# An antibody Fv against an antibiotic biosynthesis monooxygenase

The target is an antibiotic biosynthesis monooxygenase from an Acidimicrobiaceae bacterium.

Target sequence: MLIVAGTINVDPADVPLLRAAAALMMAATHQEPGNIEYVFSVSVADPGNVQIFEIWESADDLEKHFTLPHMATFQSTLKELTITGRALHRYEVASSEPM

Starting Fv, numbered sequentially along each chain: VH: QVQLQQSGAELVKPGASVKISCKASGVDLKKLILNWVKQRPGKGLEWIGQILLSEGATNYNGKFKGKATLTADKSSSTAYMQLSSLSSEDSAVYFCARILGYYSKDNLDYWGQGTSVTVSS VL: DIQMTQTTSSLSASLGDRVTISCRASQDISNYLNWYQQKPDGTVKLLIYYTNKLYSGVPSRFSGSGSGTDYSLTISNLEQEDIATYFCQQLKAFPFTFGGGTKLEIK

Predicted starting complex, target first:
Amino acid sequence: MLIVAGTINVDPADVPLLRAAAALMMAATHQEPGNIEYVFSVSVADPGNVQIFEIWESADDLEKHFTLPHMATFQSTLKELTITGRALHRYEVASSEPM
Amino acid sequence: QVQLQQSGAELVKPGASVKISCKASGVDLKKLILNWVKQRPGKGLEWIGQILLSEGATNYNGKFKGKATLTADKSSSTAYMQLSSLSSEDSAVYFCARILGYYSKDNLDYWGQGTSVTVSS
Amino acid sequence: DIQMTQTTSSLSASLGDRVTISCRASQDISNYLNWYQQKPDGTVKLLIYYTNKLYSGVPSRFSGSGSGTDYSLTISNLEQEDIATYFCQQLKAFPFTFGGGTKLEIK
Repeated sequence: MLIVAGTINVDPADVPLLRAAAALMMAATHQEPGNIEYVFSVSVADPGNVQIFEIWESADDLEKHFTLPHMATFQSTLKELTITGRALHRYEVASSEPM
Repeated sequence: QVQLQQSGAELVKPGASVKISCKASGVDLKKLILNWVKQRPGKGLEWIGQILLSEGATNYNGKFKGKATLTADKSSSTAYMQLSSLSSEDSAVYFCARILGYYSKDNLDYWGQGTSVTVSS
Repeated sequence: DIQMTQTTSSLSASLGDRVTISCRASQDISNYLNWYQQKPDGTVKLLIYYTNKLYSGVPSRFSGSGSGTDYSLTISNLEQEDIATYFCQQLKAFPFTFGGGTKLEIK
């Protein structure tokens, strides 16, 4: 089980374009068998700061995700945006318990 | 019991516009991506584009940009396709479909019955 | 755009025959390929997805194979209800393109 989490920073004027592309990306990614969670969120305190949170069953599922057509389309959209920062990490989950 | 019910046949004049509908039932709308496909008589199938029903986000085949406009009404579970500046090349059967593309959790594929559009002078 | 080619536009066979329909992509599609059946009434149904995965409710006499650019649909023990046009579709890259179709008829 893996978590991919972090942020991207975009020009706030680009957030509407990102939102539209992200909606299709999330809907298609949620259909991938190895995807447990895939969400983009805009920070209320900083509208150019986009939070990313993903949970994957395995590393192979994540690798396959990068080969799919919705990923290619999303990456194409990202190239049109003014991205001012990225900080993403992959975490291996040792244990997960409900609270 | 998933159904995609399309609107009826259309006979239209060159230069006009037409809007056809696709109503989804028996499925969770939050994740529903509907595809539109064109089939001319004796020709193969052409993918027009897709729409996320819940948000209205679209992805078009560049060939159909400016010809087709995809919209959605979440409250009625209905997707629409408008075809503009109609010519004889637009005479076809048009399908809406939920296309199973790869490993999918819901494992669902279903097509509407098709809508015939005839452009006659 | 990825071009999909079905060079055989029509095919005649007898009941009980084994038939194979070919589909070729203009570039590698990494097994992202579906097969559809269109009945004479225009109804379209999925048969095979991801090259060789049988869709729910489809008879096991249908099978798919291939890799890279070359793909095939095989129908064993041909039945009357199998009279239809068969299309391949690649889903590797947008736009999702289709083959030209292969019409299957009974001799």

All structures here, and all judgments of whether a swap strengthens, weakens or maintains binding, come from computation rather than measurement.

## Heavy CDR3 and the target around H70

Step 1 pairs heavy Y102L with light K92F and is predicted to be strongly deleterious relative to the starting design, our initial reference. Heavy Y102 hydrogen-bonds to the backbone of target A28 and lies against target E32, L68 and H70, bridging two stretches of the target chain. Leucine, shorter and without a hydroxyl, only grazes L68. Light 92 stays marginal with either side chain, so the lost tyrosine is the likelier cause, though the pair cannot be separated.

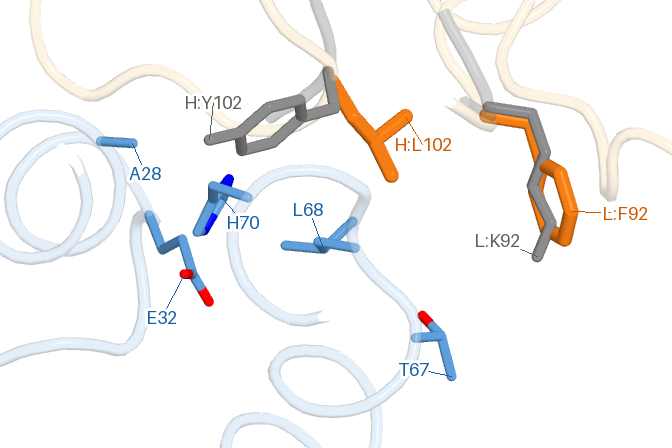
Heavy Y102L and light K92F near target A28, E32, T67, L68 and H70, with old side chains in gray, new ones in orange and target residues in blue. Each close-up shows one of several predicted models, with close polar atoms joined by dashes; the text follows the consensus of the predictions, so the two can differ.

## Heavy CDR1 and the helix bearing target A27

In step 2, heavy K31M is disfavored by the calculation. The lysine only brushes target H30 and Q31, whereas methionine settles against target A27 and H30, and light F94 gains contact with target T73. However, heavy S104 loses its hydrogen bond to target Q31. The added nonpolar contact may not make up for that bond and the missing charge.

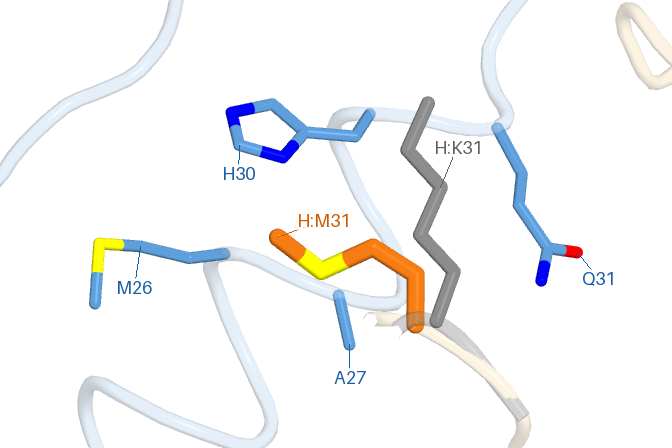
Heavy K31M beside target A27, H30 and Q31.

Step 3, heavy I33Y, is predicted to be highly deleterious. In CDR1, the isoleucine fits against target L24, A27 and A28, a nonpolar helix face. With tyrosine the complex cannot be placed reliably, so there are no new contacts to interpret. A large ring plausibly lacks room against this surface.

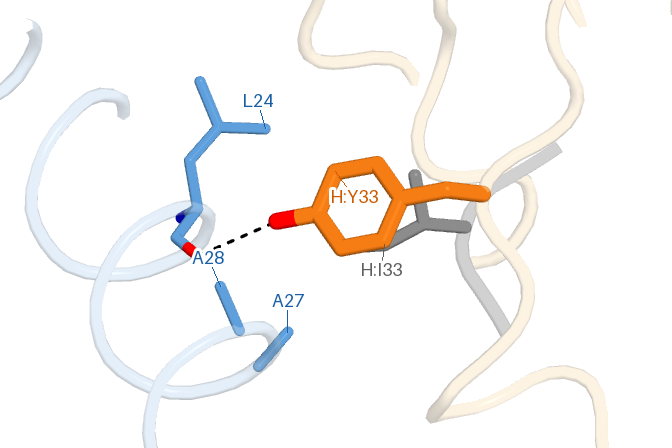
Heavy I33Y with target L24, A27 and A28.

## Heavy CDR3 and target H30 to N35

Step 4 combines heavy Y103E and heavy K105N, and the calculation disfavors it. K105 hydrogen-bonds to the backbone of target H30 and N35, pairs its own backbone with that of target Q31, and lies along target H30, E32 and P33. Asparagine retains only the P33 contact, while glutamate at heavy 103 largely gives up the tyrosine's hold on that same proline. Heavy K31 and Y102 gain contact with Q31, but other contacts go, including the bond from heavy S104. Losing the lysine's long reach seems the larger change, although neither swap is isolated.

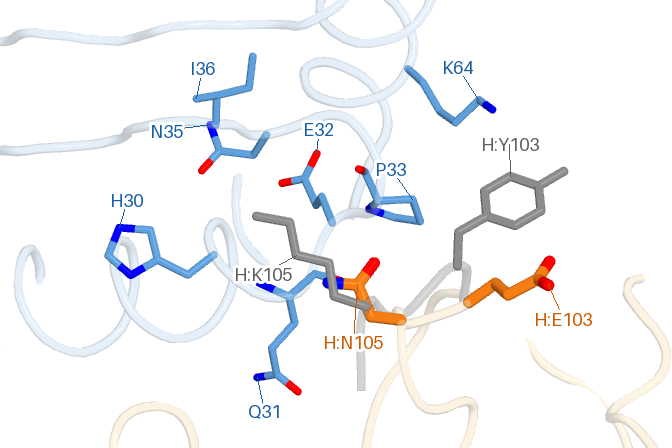
Heavy K105N and heavy Y103E near target H30, Q31, E32, P33 and N35.

For step 5, heavy R98L with heavy D106N, the predicted effect is neutral, and the reference stays. Leucine drops the arginine's hydrogen bond to target Q31, but asparagine forms one where the aspartate was merely close by. Heavy K105 also loses its side contact with target H30. One donor appears to stand in for another, and the pair removes opposite charges together.

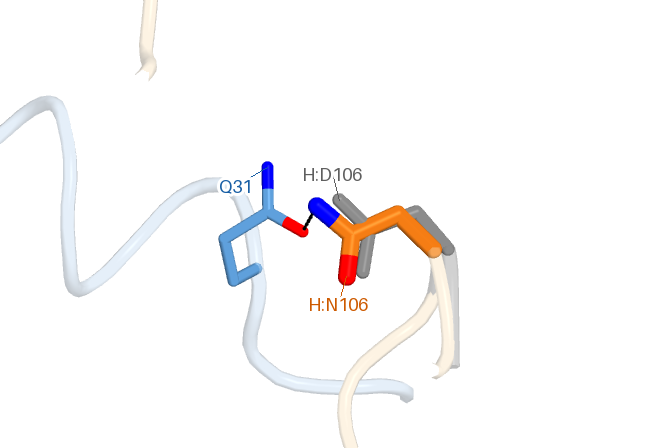
Heavy D106N next to target Q31.

Step 6 introduces heavy K105R and light K92W, a combination the calculation strongly disfavors. Arginine preserves the lysine's hydrogen bonds and adds one to the backbone of target E32, while tryptophan in light CDR3 reaches target P69. Elsewhere, heavy L52 leaves target L24, and light F94 slides from P69 to target T73. The bulkier side chains may shift the binder, but the contacts do not readily explain so large a penalty.

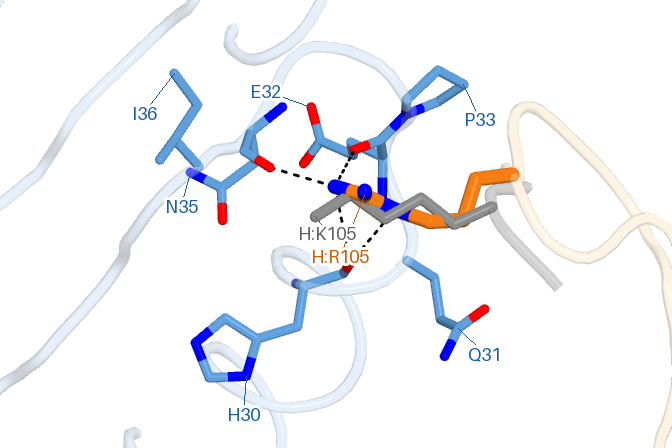
Heavy K105R with target H30, Q31, E32, P33 and N35.

## Heavy CDR1 and CDR2 along the target helix

Step 7, heavy K31R, is predicted to be beneficial and becomes the reference. Where lysine only skimmed target H30 and Q31, arginine rests against target A27 and H30 and hydrogen-bonds to H30. Methionine covered the same residues in step 2 and was disfavored, so coverage alone seems insufficient. Arginine probably suits the site because it combines that coverage with a charged, hydrogen-bonding tip.

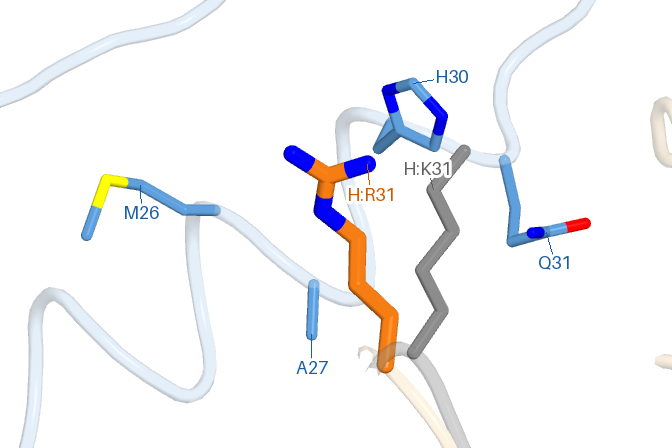
Heavy K31R beside target A27, H30 and Q31.

The swap in step 8 is heavy L52T, which is strongly disfavored by the calculation. From CDR2, leucine spans target A23, L24 and A27; the shorter, more polar threonine reaches only L24. Heavy I33 also loses L24, and the light chain shifts, with Y32 moving from target L68 to P69 and F94 from P69 to T73. The leucine likely both covers the nonpolar helix face and helps seat the whole Fv.

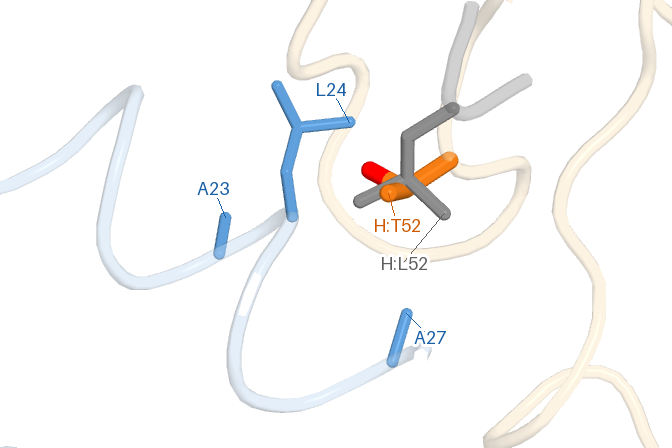
Heavy L52T against target A23, L24 and A27.

## The CDR3 loops at target P33, P69 and T73

Step 9 joins heavy Y103E to light F94H. The calculation favors the pair, and both swaps enter the reference. In light CDR3, phenylalanine lay against target P69, whereas histidine contacts target T73 and hydrogen-bonds to it, a natural match between a polar ring and a hydroxyl. Glutamate at heavy 103 again keeps little of the contact with target P33. The histidine is the more visible gain, but neither swap is tested alone. Y103E also appeared in the disfavored step 4, so that result cannot be read as a ban on it.

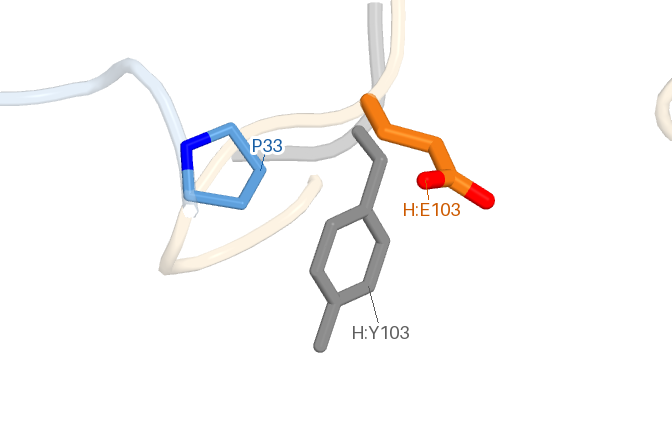
Heavy Y103E beside target P33.

In step 10, heavy G101M together with light L91W is predicted to be beneficial, and both are carried forward. Glycine had no consistent target contact, and methionine only approaches target P69 and H70. Tryptophan, like the leucine before it, is at the margin of P69, and now of target L68 too. The firmer gains are indirect: heavy Y102 meets target Q31, and light H94 adds P69. The larger side chains may fill space between the CDR3 loops and brace their neighbors, though the direct contacts explain little.

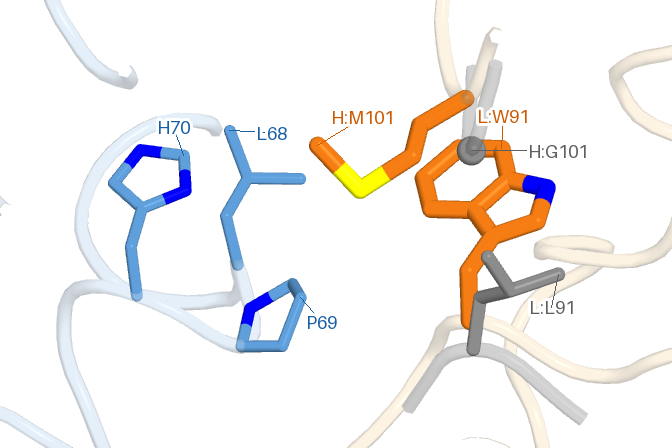
Light L91W and heavy G101M near target L68, P69 and H70.

## Heavy 106 and partner sites across the interface

Step 11 makes heavy I33Y and heavy D106G, with a strongly deleterious predicted effect. The binder adopts a different pose, in which tyrosine holds none of the isoleucine's contacts with target L24, A27 and A28. Glycine also lacks the aspartate's faint contact with target Q31. Because I33Y was strongly disfavored alone in step 3, it could account for this result, and we learn little about the glycine.

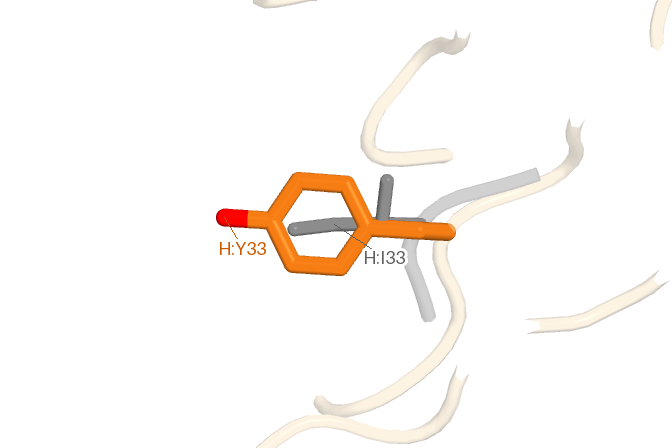
Heavy I33Y, with the old binder laid onto the new pose and no target residue near enough to be drawn.

Heavy D106S and light H94M make up step 12, which the calculation heavily disfavors. Methionine gives up the histidine's hydrogen bond to target T73 and its contact with target P69, remaining only loosely near T73. Serine has no lasting target contact, and heavy Y102 loses target L68. The result fits a role for the histidine's polar ring, but the serine may share the cost.

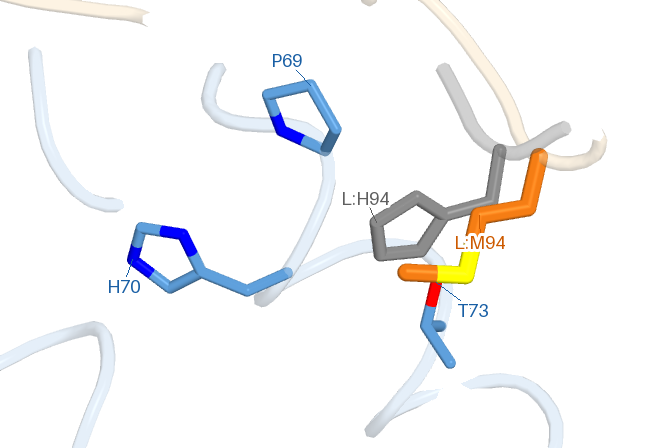
Light H94M with target P69, H70 and T73.

Step 13 pairs heavy D106S with light A93V and is predicted to be highly deleterious. Before and after, heavy 106 only brushes target Q31 and light 93 only brushes target P69. Yet heavy Y102 comes away from target Q31 and L68. Since both D106S designs loosen that tyrosine, the aspartate may support the shape of heavy CDR3. Crowding by the branched valine remains possible too.

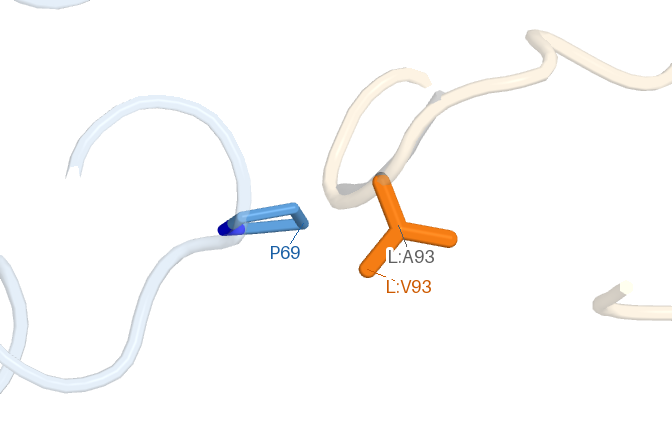
Light A93V near target P69, with the old binder laid onto the new pose.

## Light CDR1 and target T67

Step 14 is light Y32I, predicted to be deleterious. The tyrosine hydrogen-bonds to target T67 and rests against T67 and L68; isoleucine has no hydroxyl and scarcely reaches either. Heavy M101 gains target H70, but heavy Y102 again loses target Q31 and L68. This edge of the site seems to need reach and a polar tip as well as nonpolar surface.

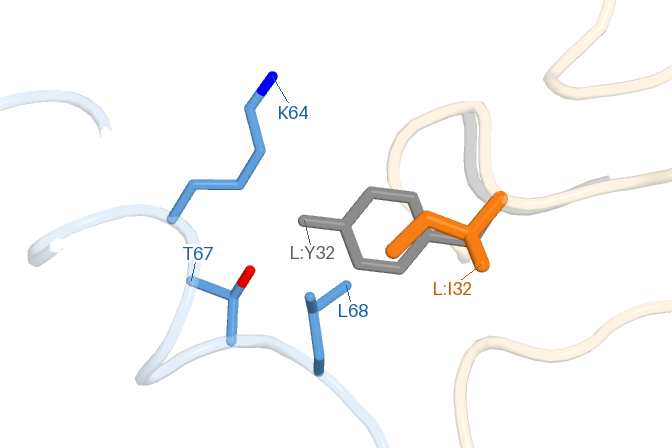
Light Y32I near target K64, T67 and L68.

## The CDR3 loops between target Q31 and P69

In step 15, heavy D106Q is strongly disfavored by the calculation. The aspartate has only a glancing contact with target Q31, yet glutamine leaves the complex without a reliable modelled arrangement. Contacts cannot explain this, and a role in loop structure is an inference. Asparagine was tolerated alongside heavy R98L in step 5, so the size and shape of aspartate may matter, with its charge perhaps dispensable when that arginine also goes.

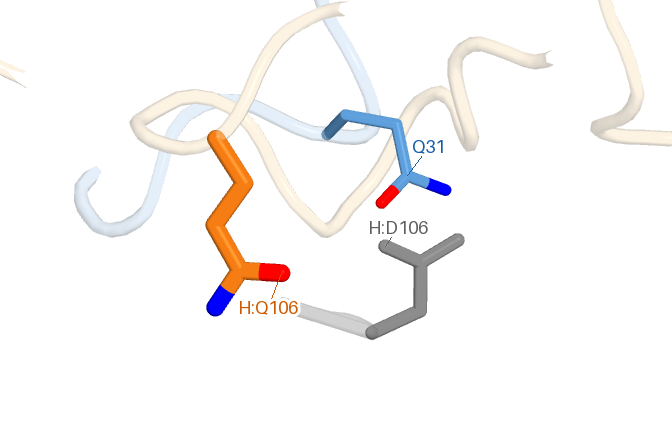
Heavy D106Q near target Q31, with the variant laid onto the earlier design's pose.

Step 16 combines heavy N59S with light W91Y and is predicted to be deleterious. In heavy CDR2, serine stays marginal to target L24 and loses the asparagine's faint contact with target T73. Tyrosine meets target P69 more fully than tryptophan did, heavy E103 forms a salt bridge with target K64, and light Y32 gains contacts. Against this, heavy I33 loses target A28, and heavy Y102 loses target Q31 and E32. Gains at the edge apparently fail to repay losses at the center, whichever swap causes them.

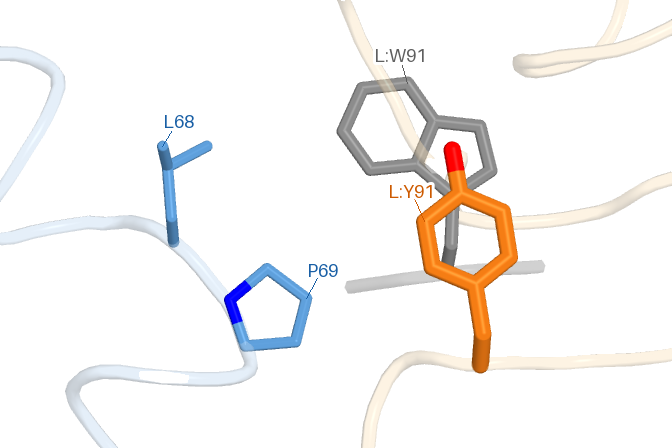
Light W91Y beside target L68 and P69.

## The assembled interface

The best design is the reference from step 10, carrying heavy K31R, G101M and Y103E and light L91W and F94H. The calculation strongly favors it over the start and models its interface with confidence. In this model heavy R31 still lies against target A27 and H30, although the hydrogen bond seen in step 7 is not retained.

Its sequence is: VH: QVQLQQSGAELVKPGASVKISCKASGVDLKRLILNWVKQRPGKGLEWIGQILLSEGATNYNGKFKGKATLTADKSSSTAYMQLSSLSSEDSAVYFCARILMYESKDNLDYWGQGTSVTVSS VL: DIQMTQTTSSLSASLGDRVTISCRASQDISNYLNWYQQKPDGTVKLLIYYTNKLYSGVPSRFSGSGSGTDYSLTISNLEQEDIATYFCQQWKAHPFTFGGGTKLEIK

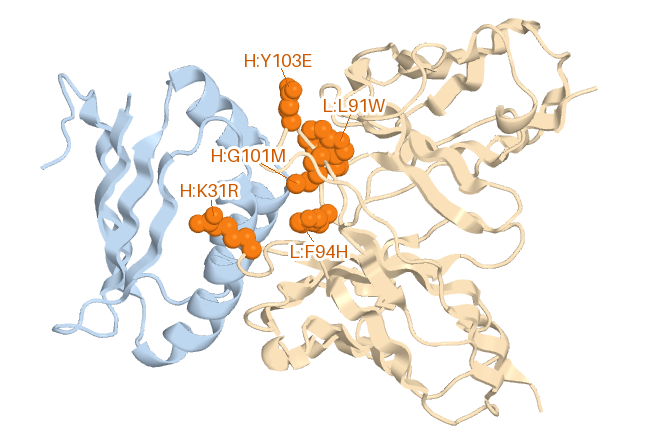
The whole final complex, with the target in pale blue, the binder in pale orange and side chains that differ from the start as orange spheres.

## What this target wants from a binder

On the helix face formed by target A23, L24, A27 and A28, the predictions favor medium-sized aliphatic side chains, isoleucine at heavy 33 and leucine at heavy 52. Beside target H30, they prefer arginine at heavy 31 to lysine or methionine.

In heavy CDR3, the favored designs keep Y102, which bonds to the backbone of target A28 and bridges to L68 and H70, and K105, which bonds to the target backbone at H30 and N35. They also keep D106, despite its scant contact.

Around target T67 to T73, the predictions favor rings with polar groups: light Y32 for T67 and light H94 for T73, with light F96 covering P69. Bulk at heavy 101 and light 91 is favored as a pair. The support for Y102, K105 and H94 likewise comes from paired swaps.

The calculations argue against tyrosine at heavy 33, threonine at heavy 52, glutamine at heavy 106 and isoleucine at light 32. More broadly, they tend to disfavor swaps that add peripheral contacts while loosening the hold of heavy I33, L52 or Y102.